# Reshaping a nanobody surface against an acyl carrier protein

The target is an acyl carrier protein from Micromonospora, possibly one domain of a longer chain. Proteins of this family carry growing acyl chains on a flexible arm attached to a conserved serine. The binder is a nanobody, a single antibody domain with three variable loops, CDR1 to CDR3. Residues are numbered sequentially along each chain, not by an antibody scheme.

Target sequence: MPIQESELIDTVKRVLADVTHDDAVLEMDLDTQLREDLGIDSMTSLTFLMALEDAVDGFFVDATTLEAEHFQTIGSIYEYVRTQLSTAKIA

Starting nanobody: QVQLVESGGGLVQAGGSLRLSCAASGSIGNVLFLGWYRQAPGKQRELVATIYSDSRIFYADSVKGRFTISRDNAKNTVYLQMNSLKPEDTAVYYCRHTIFDDSGLTSYWGQGTQVTVSS

Computed backbone of the complex, before any changes:
Amino acid sequence: MPIQESELIDTVKRVLADVTHDDAVLEMDLDTQLREDLGIDSMTSLTFLMALEDAVDGFFVDATTLEAEHFQTIGSIYEYVRTQLSTAKIA
Amino acid sequence: QVQLVESGGGLVQAGGSLRLSCAASGSIGNVLFLGWYRQAPGKQRELVATIYSDSRIFYADSVKGRFTISRDNAKNTVYLQMNSLKPEDTAVYYCRHTIFDDSGLTSYWGQGTQVTVSS
């Protein structure tokens, strides 16, 4: 059963808000930059990715596909998650 | 910056074993993936084994049950124990680390170590 785009975006924002302890994230635009705008450090970045795996059913971080550009904005990480979910359903 | 140095490659008869090591040095951040890739002549580089930050382990189907990846965090070293080696395991083996550091998500590669399995 596919996750709707708005539901997935909301889930990504909720996880990000939780790991940053900043509910303002829920209202932010997809162009919000993870490092420059939110100040996410390396530990928080790692925590965020692991928390996304727990929150998004069927999503796993893939060592062969994850690249630096995926981790630039709220939107880019959302797109990575969406793409991985689509790839995982090939059958 | 991170530097990776592989060791432990060599020539071995089919059915034999080798243990690869990858020592990491430099400005090591928070590690997301530690792993081994290999490239045989005329083929694309392929993933062999990965340890994730939460200790989950992935193996390529071609090596499951024969290879074991492990790490020693005190030495910043990742290992690949290769048992029951086959001629098709002949390749240059590369260590890869993907980390979050001051510049964000960055991948580092070693120079590679040759493994040759004779029939």

All structures and effects described here come from computation on modelled interfaces; none was measured in an experiment.

## The starting design and how it sits

In the model, all three loops touch the target. Phe100 in CDR3 is the greasy centre, lying against target Ser42, Ser45, Leu46, Leu49 and Phe71. CDR1 flanks it: Leu32 meets target Leu46 and Leu49, Phe33 covers target Val61, Asp62, Ala63 and Leu66, and Asn30 hydrogen-bonds to target Ser42. Leu105 of CDR3 rests on target Leu66, Glu67 and Ala68, while framework Leu47 touches target Thr64.

Polar contacts surround this core. Arg56 in CDR2 forms a salt bridge with target Glu53, and the side chains of Tyr52 and Arg96 reach the target's backbone at Val61 and Ala63. The backbone of Asp102 hydrogen-bonds to target Arg35. One feature looks awkward: Asp54 in CDR2 lies near target Glu53, another negative charge.

## Phe33Trp

Phe33Trp, in CDR1, is expected to reduce affinity, so Phe33 stays. Both aromatic rings touch the same target residues, Val61, Asp62, Ala63 and Leu66, so the contacts don't explain the loss. Tryptophan's greater bulk may simply fit less well here.

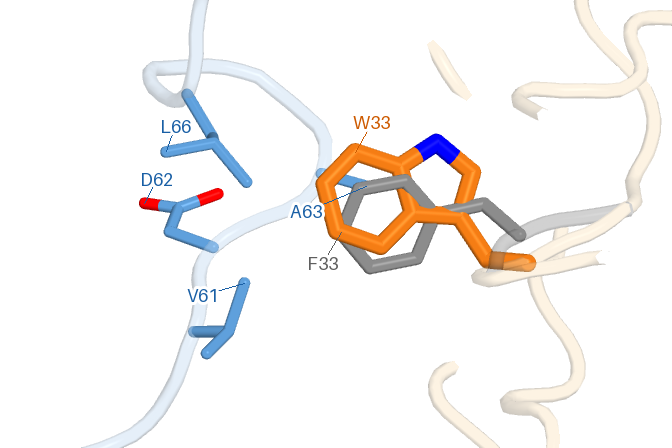
Close-up of Phe33Trp with target Val61, Asp62, Ala63 and Leu66; the old side chain is gray, the new one orange and the target's residues blue. Throughout, dashed lines are the polar contacts of just the one model drawn; some don't hold up in repeat predictions, and the text doesn't count them.

## Gly104Asp

The Gly104Asp mutant, changed in CDR3, underperforms the starting design in silico and is dropped. Gly104 only grazes target Arg35, and Asp104 makes no lasting contact, despite its opposite charge. Nearby, the backbone hydrogen bond from Asp102 to Arg35 disappears. Adding a side chain where glycine had none probably disturbs the loop.

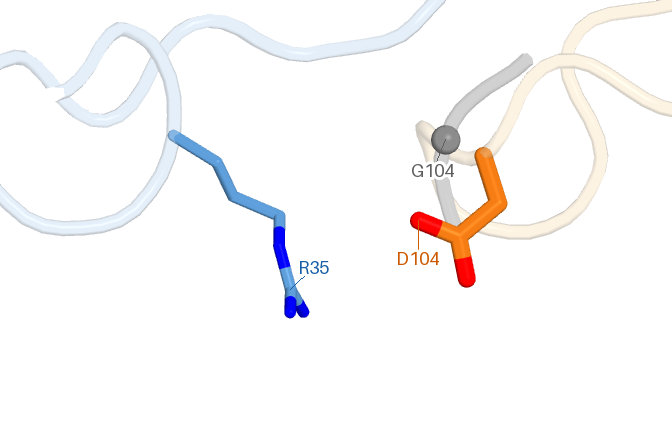
Close-up of Gly104Asp beside target Arg35.

## Gly104Lys

At the same position, Gly104Lys brings a large predicted loss, and glycine is kept. The model gives no trustworthy placement for the mutant, so its contacts can't be read. Since acidic and basic replacements both do badly, charge alone is an unlikely cause; the shared problem may be having a side chain here at all.

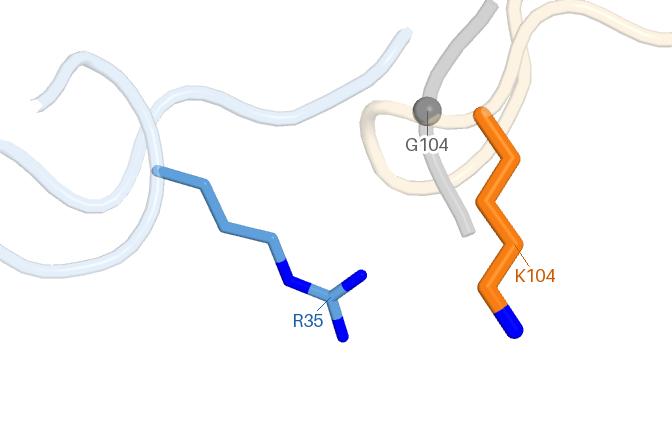
Close-up of Gly104Lys beside target Arg35.

## Ser53Ala

Ser53Ala, in CDR2, is expected to enhance affinity, and Ala53 becomes part of the best design so far. Ser53 rests against target Leu46; the smaller alanine makes only slight contact with it. The gain therefore doesn't come from added contact. A plausible reason is that alanine no longer places a polar hydroxyl beside a greasy leucine.

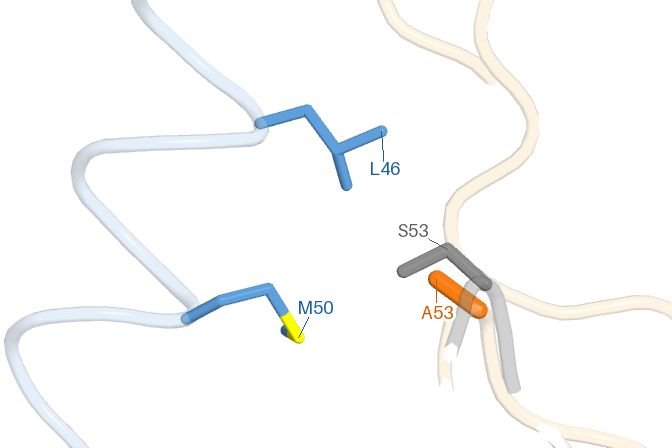
Close-up of Ser53Ala with target Leu46 and Met50.

## Asp101Trp

A predicted loss follows from Asp101Trp in CDR3, and the aspartate remains. Asp101 offers a backbone hydrogen bond to target Arg35, whereas Trp101 does little more than brush target Ser42. Asp102 gains hydrogen bonds to Ser42 but now lies near target Asp41, a like charge, and Leu32 loses its contact with target Leu46. The big ring seems to shift its neighbours without earning much contact itself.

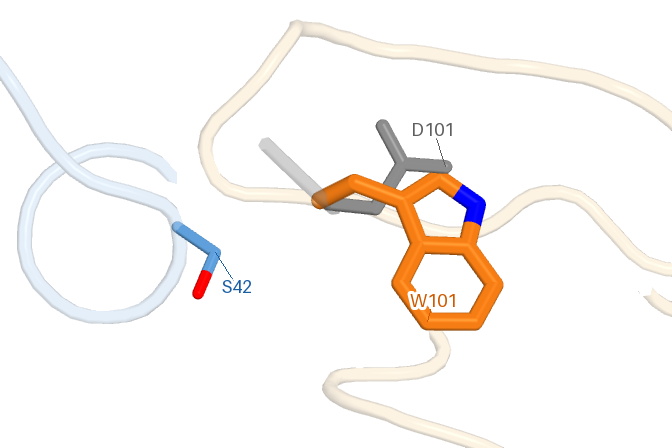
Close-up of Asp101Trp with target Ser42.

## Asp102Gly

For Asp102Gly, next along CDR3, predicted affinity is essentially unchanged, and the replacement is not adopted. The hydrogen bond to target Arg35 survives, as it can, because it comes from the binder's backbone. The aspartate side chain appears to contribute little.

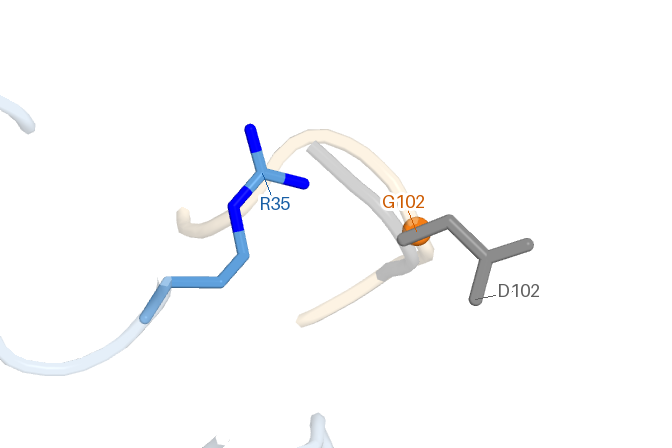
Close-up of Asp102Gly with target Arg35.

## Gly104Lys on the Ala53 background

Tried again, now with Ala53 in place, Gly104Lys still falls far behind the best design so far in silico, and Gly104 stays. Once more the mutant has no dependable modelled position. The change in CDR2 has not made this part of CDR3 any more tolerant of lysine.

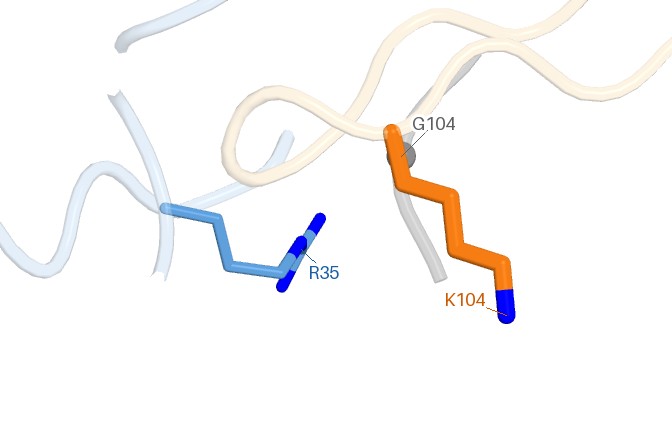
Close-up of Gly104Lys, laid onto the earlier design's pose, with target Arg35.

## Arg96His

Arg96His, in CDR3, is expected to reduce affinity severely, so the arginine is retained. The side chain of Arg96 hydrogen-bonds to the backbone of target Ala63. Histidine is shorter and may not reach as far, but with no reliable pose for the mutant, that remains a guess.

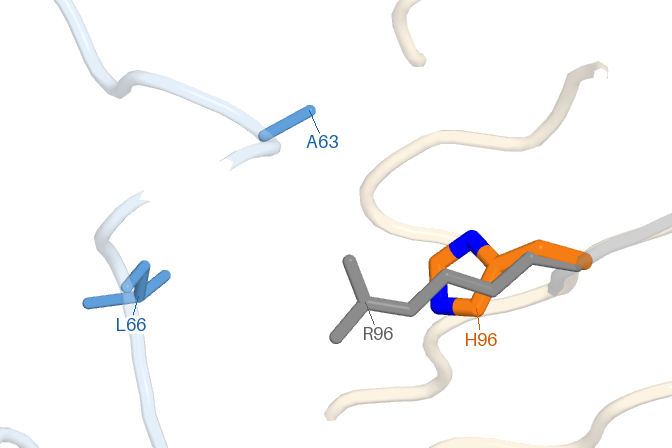
Close-up of Arg96His, laid onto the earlier design's pose, with target Ala63 and Leu66.

## Asp54Asn

The Asp54Asn mutant, altered in CDR2, outperforms the best design so far in silico, and Asn54 is carried forward. Asp54 sits close to target Glu53, negative beside negative. Asn54 is neutral, hydrogen-bonds to Glu53 and also touches target Met50. Relief of the charge clash is a likely reason. Neighbouring Tyr52 gains contacts too, with target Val61 and Ala63.

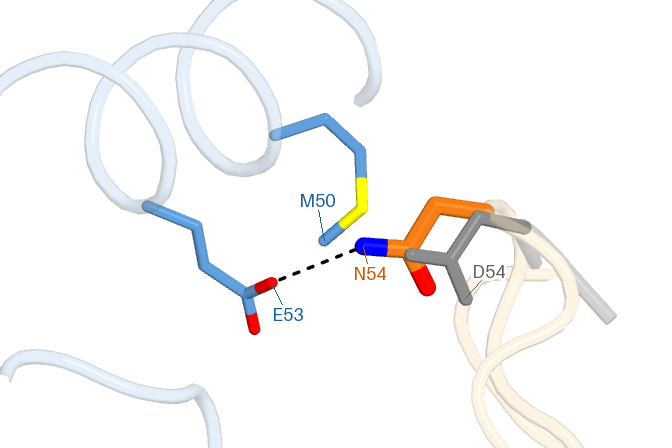
Close-up of Asp54Asn with target Met50 and Glu53.

## Ser103Tyr

Ser103Tyr, in CDR3, leaves the prediction about where it was, and serine stays for now. Either residue just skims target Arg35. The much larger tyrosine finds no new partner, which fits a position at the margin of the interface.

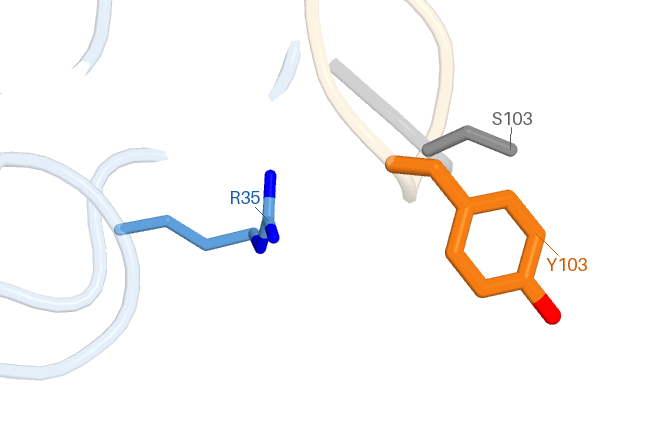
Close-up of Ser103Tyr with target Arg35.

## Tyr52Ala, Ile99Leu and Ser103Asp

This mutant combines Tyr52Ala in CDR2 with Ile99Leu and Ser103Asp in CDR3. Together they give a predicted gain, and all three are kept. On their own contacts this is surprising: Ala52 gives up Tyr52's hydrogen bonds and packing at target Val61 and Ala63, residue 99 touches nothing before or after, and residue 103 still only skims Arg35.

The new contacts lie elsewhere. Phe33 regains target Asp62, Leu47 reaches target Ala91, and Phe58 in CDR2 meets target Ile90. Losing the bulky tyrosine may let the surfaces settle closer, but no variant separates the three replacements, so none can take the credit.

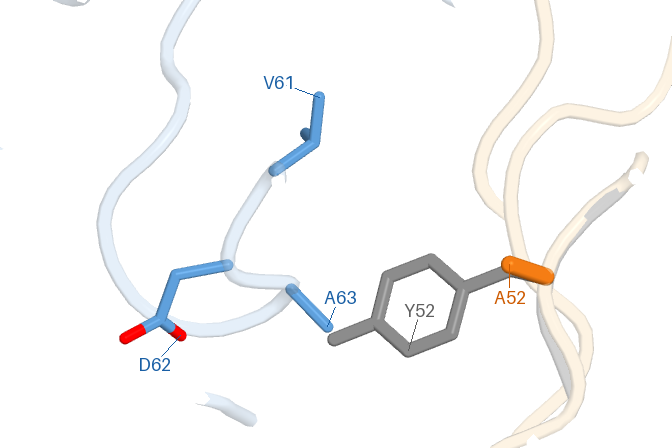
Close-up of Tyr52Ala with target Val61, Asp62 and Ala63.

## Phe33Thr, Asp103Asn and Leu105Ile

Here Phe33Thr in CDR1 joins Asp103Asn and Leu105Ile in CDR3. The combination carries a large predicted loss, and none of it is kept. Phe33 covers target Val61, Asp62 and Ala63, and Leu105 lies on target Leu66, Glu67 and Ala68, so two greasy contacts change at once. Threonine is small and partly polar, a poor stand-in for phenylalanine, but the mutant has no reliable pose and the blame can't be divided.

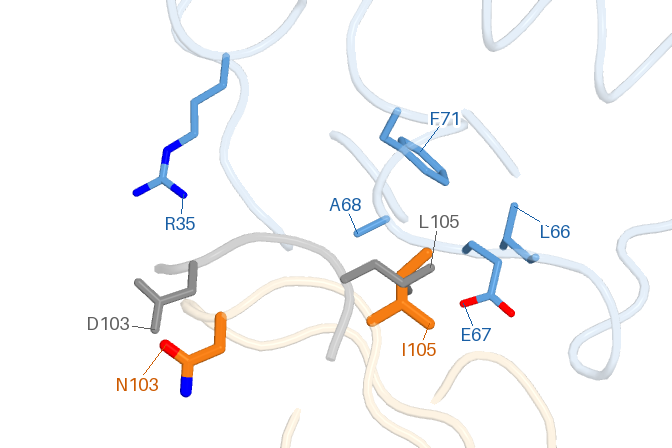
Close-up of Leu105Ile and Asp103Asn with target Arg35, Leu66, Glu67, Ala68 and Phe71.

## Phe33Met

Changed alone, Phe33Met is expected to reduce affinity strongly, and Phe33 stays. Methionine is greasy, yet it keeps only target Ala63 and loses Val61 and Asp62. Leu47 and Phe58 also lose their contacts with target Ala91 and Ile90. Being hydrophobic is evidently not enough here; the flat aromatic ring seems to matter.

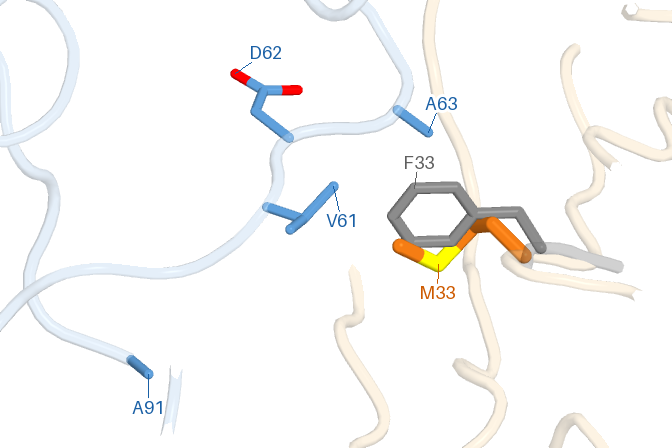
Close-up of Phe33Met with target Val61, Asp62, Ala63 and Ala91.

## Asn54Asp, Phe58Asn and Thr98Ile

Two CDR2 replacements, Asn54Asp and Phe58Asn, come with Thr98Ile in CDR3. The mutant underperforms by a wide margin in silico, and the best design so far stands. Asp54 again puts a negative charge near target Glu53, and Asn58 loses Phe58's packing on target Ile90 and Ala91. Ile98 does gain contact with target Ala63. The returning charge clash probably hurts, though its share of the loss is unknown.

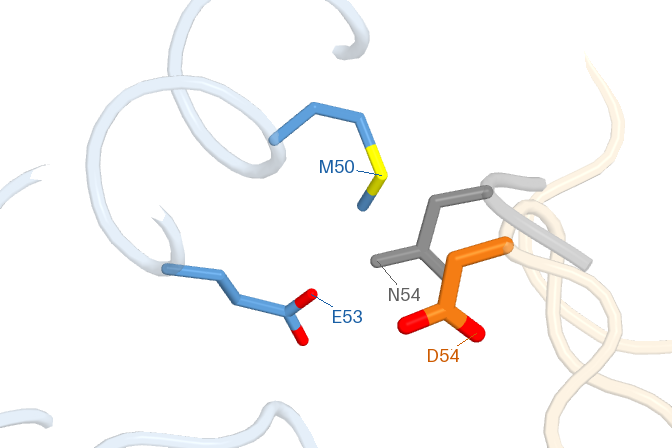
Close-up of Asn54Asp with target Met50 and Glu53.

## Asn30Ile

With Asn30Ile, in CDR1, there is no clear predicted change, and asparagine remains. Isoleucine gives up the hydrogen bond to target Ser42 but still packs against Ser42, Met43 and Leu46. Greasy contact may roughly make up for the lost polar one. Phe58 and Leu47 also lose their contacts with target Ile90 and Ala91, apparently at little net cost.

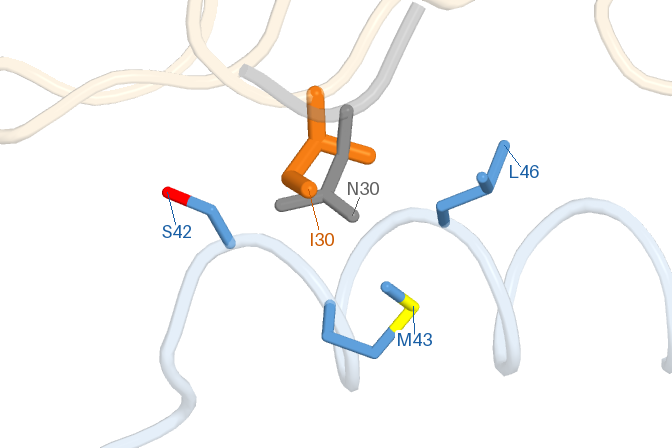
Close-up of Asn30Ile with target Ser42, Met43 and Leu46.

## Leu32Pro, Thr50Ala and Phe100Leu

Leu32Pro in CDR1, Thr50Ala in CDR2 and Phe100Leu in CDR3 are made together. A severe predicted loss results, and all three are rejected. Two of them strike the greasy core: Leu32 meets target Leu46 and Leu49, and Phe100 touches five target residues. Proline restricts the backbone and leucine lacks an aromatic ring, so either could do harm. Without a trustworthy pose, the model can't say which does.

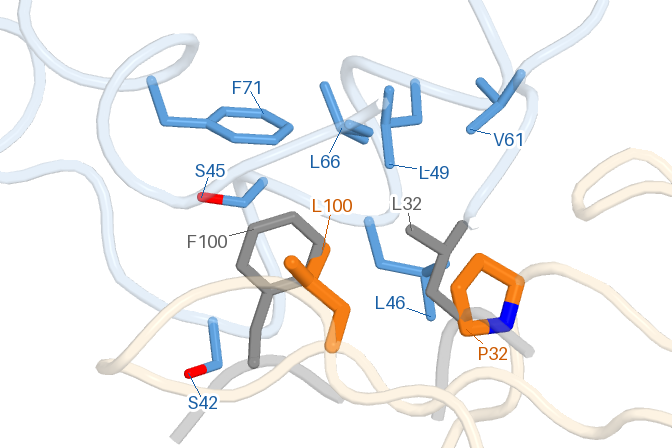
Close-up of Phe100Leu and Leu32Pro with target Ser42, Ser45, Leu46, Leu49, Val61, Leu66 and Phe71.

## Ala53Gly, Phe58Asn and Thr98Ile

Ala53Gly now accompanies Phe58Asn and Thr98Ile. This mutant, too, is predicted to bind far less well, and the best design so far is unchanged. Gly53 loses Ala53's contacts with target Leu46 and Met50, and Asn58 again loses target Ile90 and Ala91, while Ile98 touches Ala63. Less greasy surface in CDR2 is a reasonable explanation, but the three effects remain tangled.

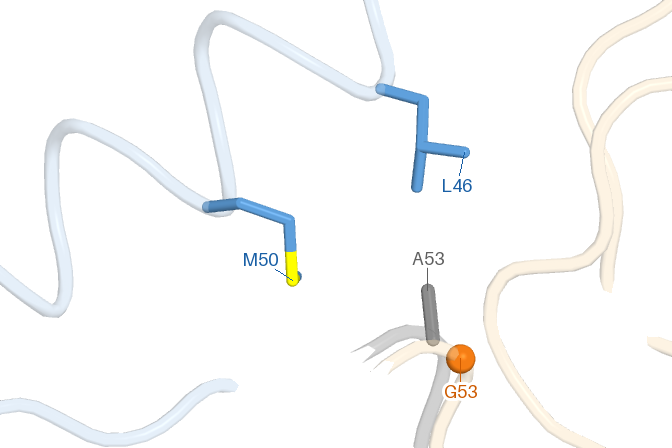
Close-up of Ala53Gly with target Leu46 and Met50.

## The final design

The best design overall carries Tyr52Ala, Ser53Ala, Asp54Asn, Ile99Leu and Ser103Asp, and is predicted to bind far better than the starting nanobody.

Final nanobody: QVQLVESGGGLVQAGGSLRLSCAASGSIGNVLFLGWYRQAPGKQRELVATIAANSRIFYADSVKGRFTISRDNAKNTVYLQMNSLKPEDTAVYYCRHTLFDDDGLTSYWGQGTQVTVSS

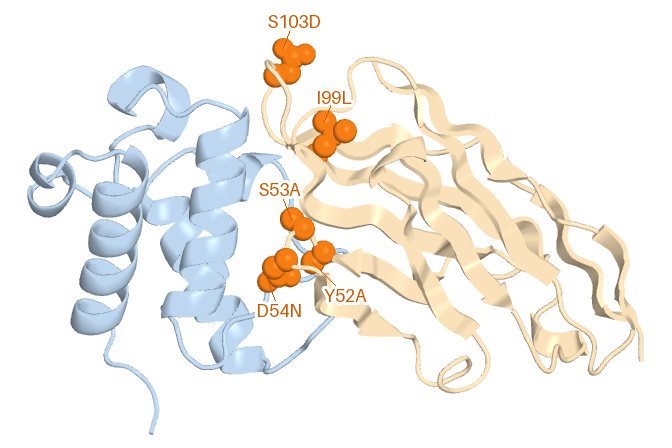
The whole final complex, with the target pale blue, the binder pale orange and the side chains that differ from the start shown as orange spheres.

## What this target wants from a binder

The predictions favor a greasy, well-fitted centre. Position 33 wants phenylalanine: tryptophan is worse and methionine much worse. Phe100, Leu32 and Leu105 cover the target's hydrophobic surface and look worth keeping, though they were changed only in combinations.

Near target Glu53, the predictions favor a neutral polar residue at 54 and avoid a negative one. Arg56, never varied, supplies the matching positive charge. At 53, small and nonpolar alanine beats serine; glycine appears only in a poor combination. Position 52 accepts alanine in a successful one, so a large side chain is not essential there.

In CDR3, keep Arg96, whose side chain reaches the target's backbone, and keep glycine at 104, where both charged replacements fail. Avoid tryptophan at 101. Position 102 works mainly through its backbone, and 103 tolerates change, so neither side chain looks like a strong lever. Position 30 accepts polar or greasy residues. Phe58 is best left alone, with some doubt, because asparagine there was tried only alongside other changes.